# Mutating an antibody Fv against a Methylococcales cupin

The starting design was an antibody Fv modelled against a patch, mostly loops, on a quercetin dioxygenase-like cupin family protein from Methylococcales. All structures and outcomes here were predicted rather than measured, and real binding may differ.

Starting design: VH: QVQLQESGPGLVKPSQTLSLTCSFSGFSISDGKYEFGWIRQPSGKGLEWLAYISYNDYTEYNPSLKSRLTISKDTSKNQVSLKITSVTAADTAVYFCARMGAAYFAYWGQGTLVTVSS VL: DIQMTQSTSSLSASVGDRVTITCRASQRIRSNVAWYQQKPGKAVKLLIYYASNLQSGVPSRFSGSGSGTDYTLTISSLQQEDFATYFCQQIYRFPLTFGQGTKLEIK

Target: MLKIPTTGLITAALSTLFLAGPHTVFAEPKTGFNRTVLLEKKLELPSPSIDTKMIRVEFPPAFKTPWHTHEGPGPRYVVKGTLKVVEGGKTNTYSAGQVFWETGDLMSVENIGDNVAELIIFELAPTK

HC and LC mark the binder's heavy and light chains, and numbering runs sequentially along each chain.

HC CDR-H1 met target A62, K64, W67 and E110, while CDR-H2 gathered around target P66 and CDR-H3 rested on target W67. The LC covered target T103, D105 and L106, also reaching W67 and the G88–G89 loop. This design served as the first lead.

## HC E35L

HC E35 in CDR-H1 formed a salt bridge with target K64 and a hydrogen bond to target W67. Carrying E35L, the modelled complex appeared far less stable than the starting design, which stayed the lead. The mutant could not be placed reliably on the target. Leucine probably suited this polar spot poorly.

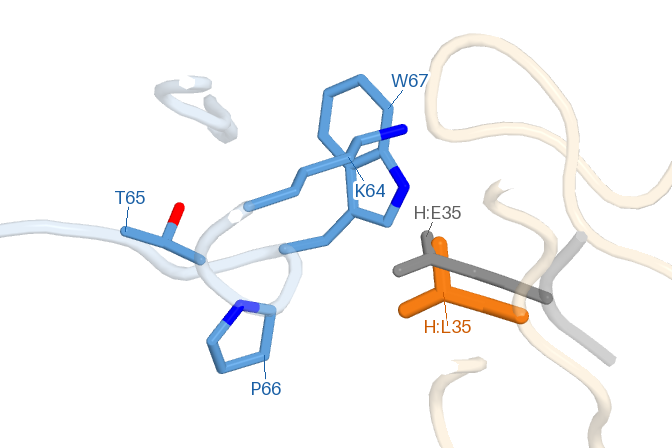
HC E35L, old side chain gray and new orange, with target K64, T65, P66 and W67 in blue. In every panel, a dashed line is a polar contact in that particular model; the text goes by what most predictions agree on, which may be fewer bonds.

## HC A102V

HC A102 in CDR-H3 lay against target W67 and hydrogen-bonded to it through the backbone. Predicted binding after A102V was far worse than that of the current lead, and the mutation was dropped. No dependable binding arrangement emerged, though a branched side chain may have crowded the loop.

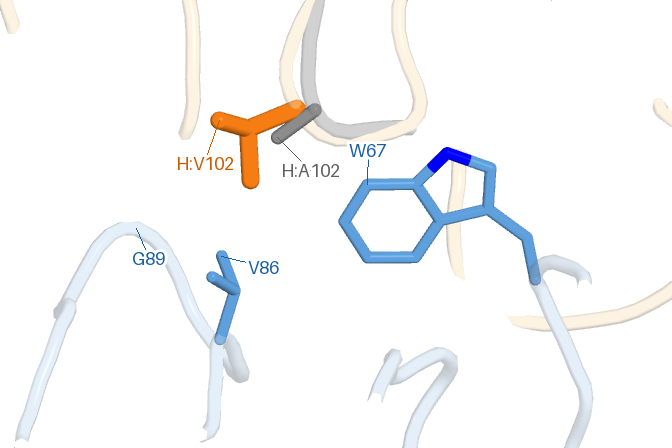
HC A102V with target W67, V86 and G89.

## HC A102G

A102G removed the methyl group from the same alanine beside target W67. Versus the current lead, this mutant was predicted to bind better and replaced it. Glycine gave up the packing but kept the backbone hydrogen bond, suggesting that space or backbone freedom mattered more than the methyl contact.

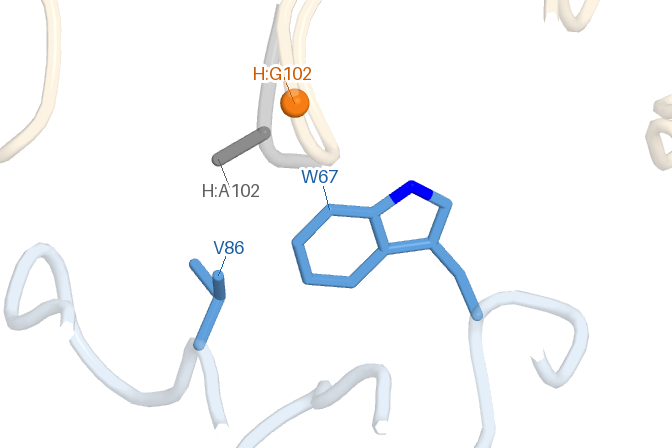
HC A102G with target W67 and V86.

## LC Y92T

LC Y92 in CDR-L3 leaned on target D105 and shared a backbone-to-backbone hydrogen bond with target L106. Following Y92T, computed binding was enhanced, and the mutation was carried forward. Threonine kept both contacts, so they did not explain the gain. The aromatic ring may have been unnecessary bulk.

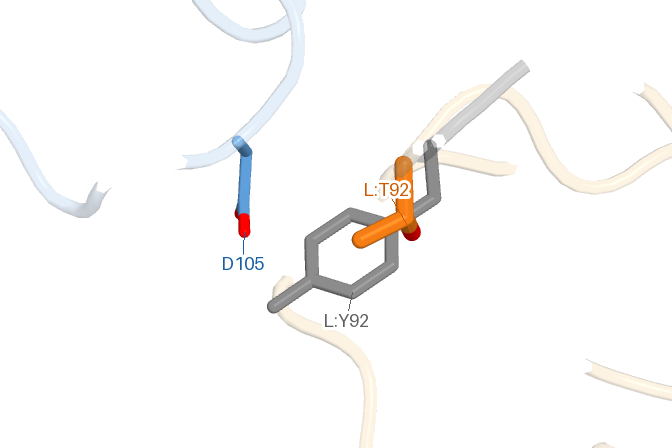
LC Y92T beside target D105.

## HC E35D and HC A106L

HC E35 engaged target K64 and W67, whereas HC A106 in CDR-H3 had no lasting target contact. My read on the prediction for E35D with A106L was a probable gain in affinity, and both joined the lead. The shorter HC D35 lost the salt bridge and hydrogen bond, only grazing target W67. HC L106 made no consistent contact, and LC F94 came off target W67. These contacts did not account for the gain, and neither mutation could be credited alone.

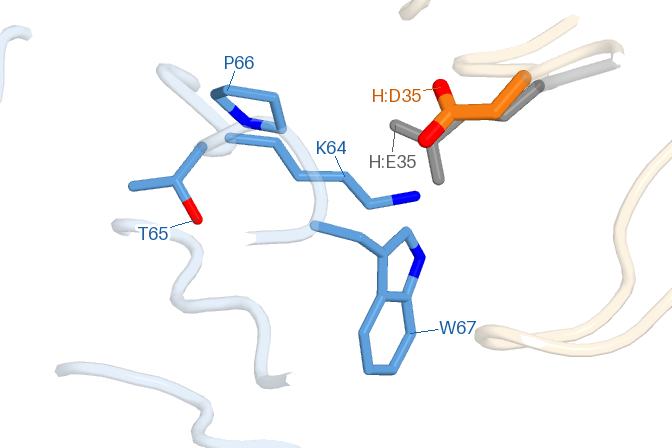
HC E35D with target K64, T65, P66 and W67.

## LC F94P

LC F94 in CDR-L3 now rested on target L106. With F94P, the predicted complex appeared far less stable than the current lead, so phenylalanine stayed. Proline still touched target L106, HC D35 bonded to target K64 and W67, and LC R93 paired with target D105, but HC Y52 left target P66. Losing the aromatic ring or constraining the loop may have shifted the fit.

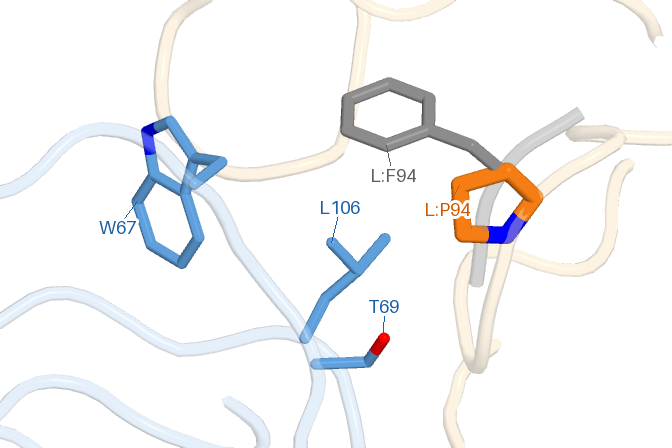
LC F94P with target W67, T69 and L106.

## LC Y50Q

LC Y50 in CDR-L2 covered target G88 and G89. Modelled binding after Y50Q was much worse than that of the current lead, which was retained. Glutamine touched target G88 and K90, while HC D35 and LC F94 gained contacts with target W67. Glycines leave their backbone exposed, and a flat ring probably covered it better than a flexible amide did.

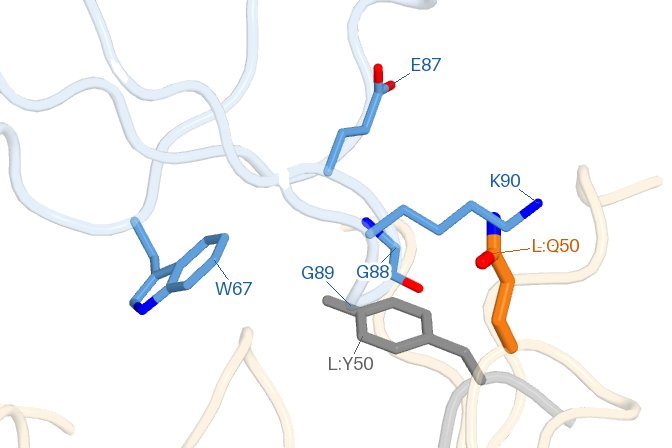
LC Y50Q with target W67 and E87 through K90.

## HC A103P

HC A103 in CDR-H3 sat against target W67 and L106. Against the current lead, A103P was expected to bind better, and it became the new lead. Proline kept both contacts, although HC G102 lost its hydrogen bond to target W67. The compact ring may have steadied the loop against these hydrophobic side chains.

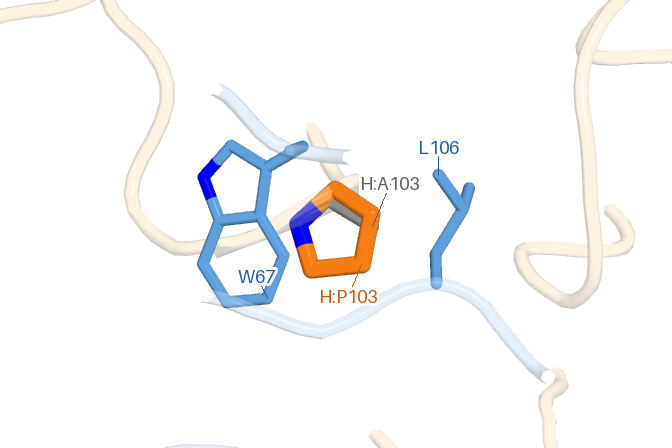
HC A103P with target W67 and L106.

## LC T92A

LC T92 touched target D105 and held the backbone hydrogen bond with target L106. Following T92A, predicted binding was essentially unaltered, and the lead kept threonine. Alanine preserved the hydrogen bond but lost the packing, while LC R93 gained a salt bridge to target D105. Either small side chain seemed compatible with this backbone pairing.

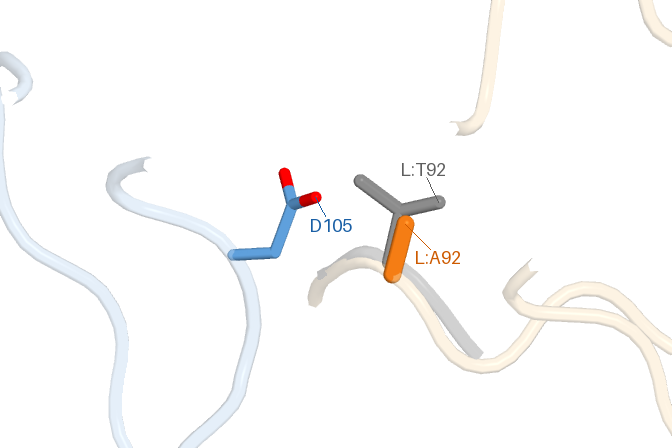
LC T92A beside target D105.

## HC G102F

HC G102 now only brushed target W67. Carrying G102F, the computed complex looked far less stable than the current lead and was set aside. Phenylalanine packed against target W67 and V86, and LC Y49 reached target G89. Accommodating the ring probably cost more than these added contacts returned.

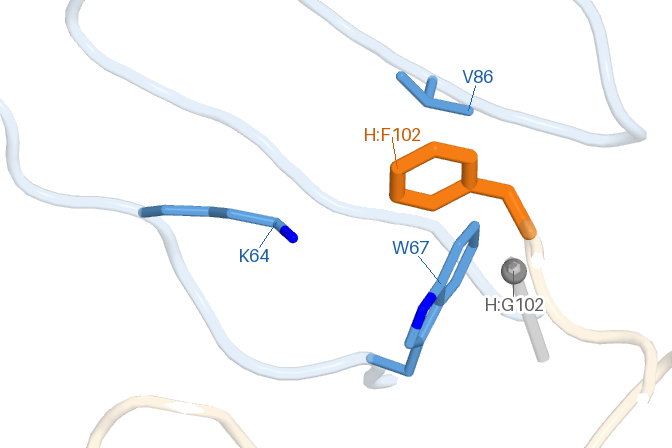
HC G102F with target K64, W67 and V86.

## HC G102V and LC R93M

HC G102 skimmed target W67, and LC R93 in CDR-L3 lightly touched target T69 and L106. Predicted binding after G102V with R93M was far worse than that of the current lead, and neither was kept. Valine grazed target G89, while methionine retained arginine's faint contacts. The earlier A102V result made valine the likelier cause, though this mutant could not separate the two.

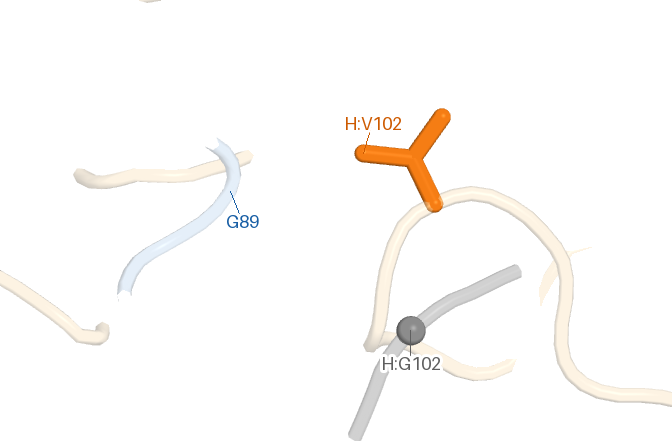
HC G102V near target G89, with the old binder overlaid on the new pose.

## HC G102L

G102L put leucine in place of the glycine at the edge of target W67. Versus the current lead, it was modelled to bind worse, so glycine remained. Leucine reached target V86, but HC P103 lost target L106 and LC Y50 lost target G89. The added bulk apparently displaced neighbouring contacts.

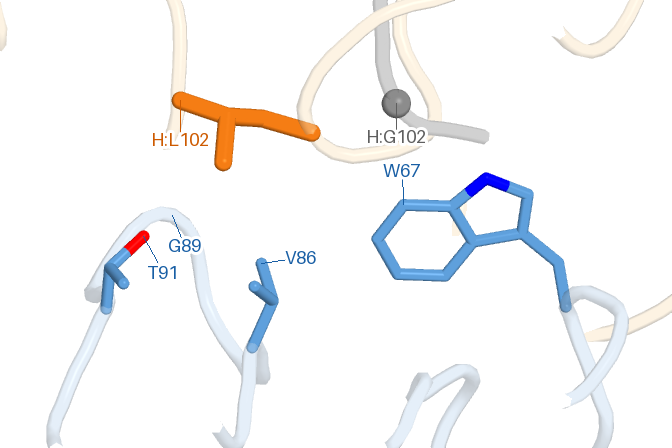
HC G102L with target W67, V86, G89 and T91.

## LC Y50S

LC Y50 lay across target G88 and G89. Following Y50S, computed binding was sharply reduced, and the lead was unchanged. Serine replaced that packing with a hydrogen bond to the target G88 backbone. HC D35 and G102 gained hydrogen bonds to target W67, while HC P103 left target L106. The added polar contacts seemed a poor substitute for the ring's broad surface.

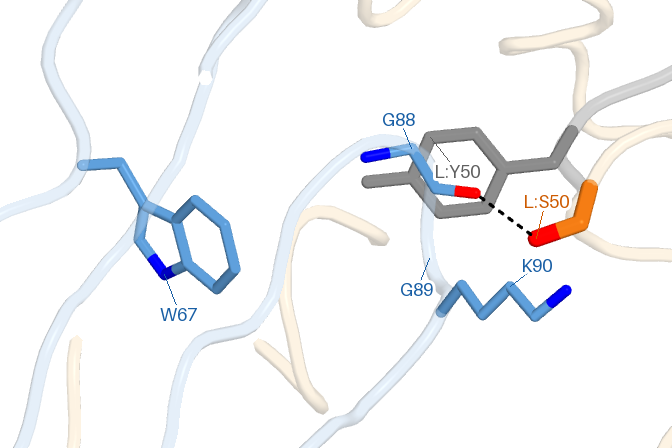
LC Y50S with target W67, G88, G89 and K90.

## HC Y55K

In the current lead, HC Y55 in CDR-H2 lay along target K64 and hydrogen-bonded to its backbone. I read the Y55K prediction as a probable loss in affinity, and tyrosine stayed. Lysine still touched target K64 but lost the hydrogen bond and brought two positive charges close together. HC K33 also lost contacts with target A62, K64 and E110, suggesting that repulsion had unsettled this corner.

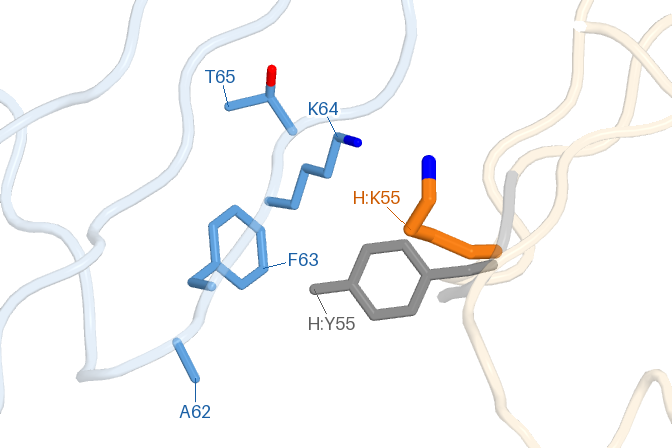
HC Y55K with target A62, F63, K64 and T65.

## HC L106E

HC L106 had no persistent contact with the target. Carrying L106E, the modelled complex appeared about as stable as the current lead, which kept leucine. Glutamate did not engage the target either, which probably explained the tolerance for such different chemistry.

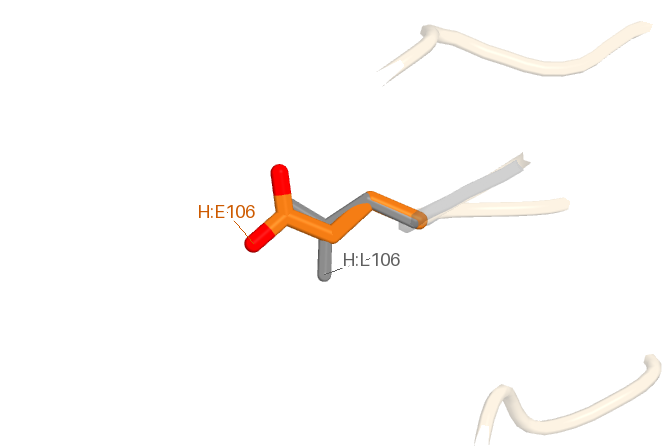
HC L106E, with no target residue near enough to be drawn.

## LC Y50R

Y50R replaced the tyrosine over target G88 and G89 with arginine. Binding was predicted to be far worse than that of the current lead, and the mutation was discarded. Arginine touched both glycines and target K90. HC D35 and G102 gained hydrogen bonds to target W67, and HC P103 traded target L106 for G89. Arginine may have lacked the ring's fit, with its charge near target K90 a further possible cost.

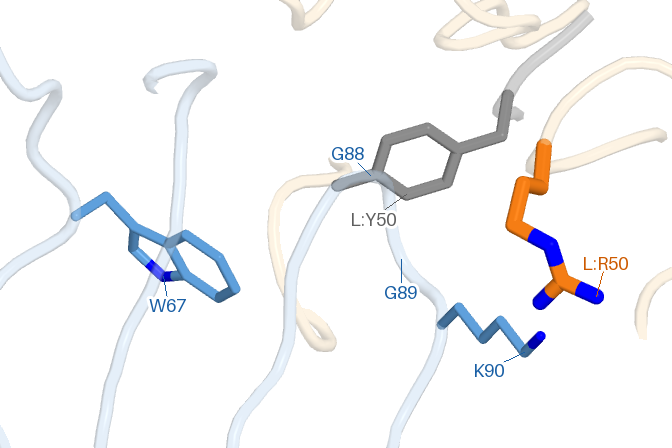
LC Y50R with target W67, G88, G89 and K90.

## HC P103I

HC P103 nestled against target W67 and L106. Versus the current lead, P103I was expected to bind worse and was not adopted. Isoleucine held both contacts, HC G102 regained its hydrogen bond to target W67, and LC Y50 reached target K90, but HC Y52 lost target P66. Proline's compactness and rigidity probably mattered more than extra hydrophobic surface.

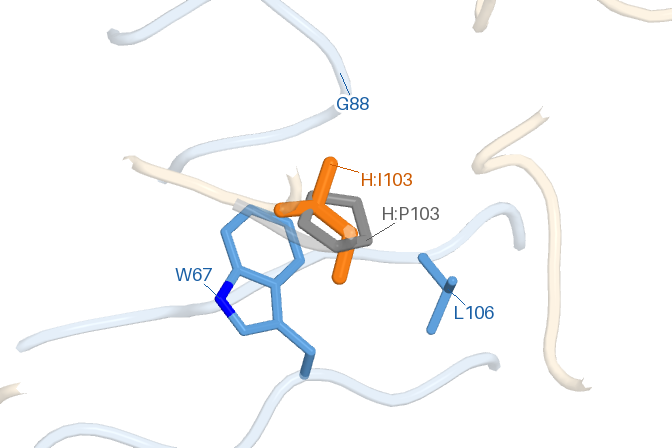
HC P103I with target W67, G88 and L106.

## The final lead and what the target wanted

The best design carried HC E35D, A102G, A103P and A106L with LC Y92T. It was predicted to bind far better than the start, and its interface was modelled with confidence.

Final design: VH: QVQLQESGPGLVKPSQTLSLTCSFSGFSISDGKYDFGWIRQPSGKGLEWLAYISYNDYTEYNPSLKSRLTISKDTSKNQVSLKITSVTAADTAVYFCARMGGPYFLYWGQGTLVTVSS VL: DIQMTQSTSSLSASVGDRVTITCRASQRIRSNVAWYQQKPGKAVKLLIYYASNLQSGVPSRFSGSGSGTDYTLTISSLQQEDFATYFCQQITRFPLTFGQGTKLEIK

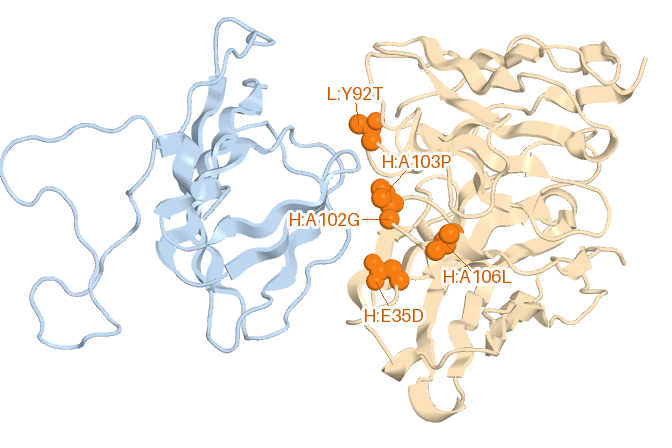
The final complex, with the target pale blue, the binder pale orange and side chains differing from the start as orange spheres.

The predictions favored a compact CDR-H3 against target W67 and L106, with glycine at HC 102 and proline at HC 103. They also favored aromatic rings at three sites: LC Y50 over target G88 and G89, LC F94 on target L106, and HC Y55 along target K64. A small residue sufficed at LC 92, where the backbone supplied the hydrogen bond. HC 35 appeared to suit an acidic residue, although aspartate was tested only alongside another mutation, and HC 106 accepted leucine or glutamate.

Other contacts in the final model went untested. HC Y52, S54 and Y58 surrounded target P66, HC N56 bonded to the target K64 backbone, HC K33 paired with target E110, and LC R30 and N32 held target D105.

The predictions disfavored bulk at HC 102, isoleucine at HC 103, leucine at HC 35, a positive charge at HC 55 and loss of the LC 50 or LC 94 ring. Several mutants gained contacts yet were predicted to bind worse, so added contacts alone were a poor guide.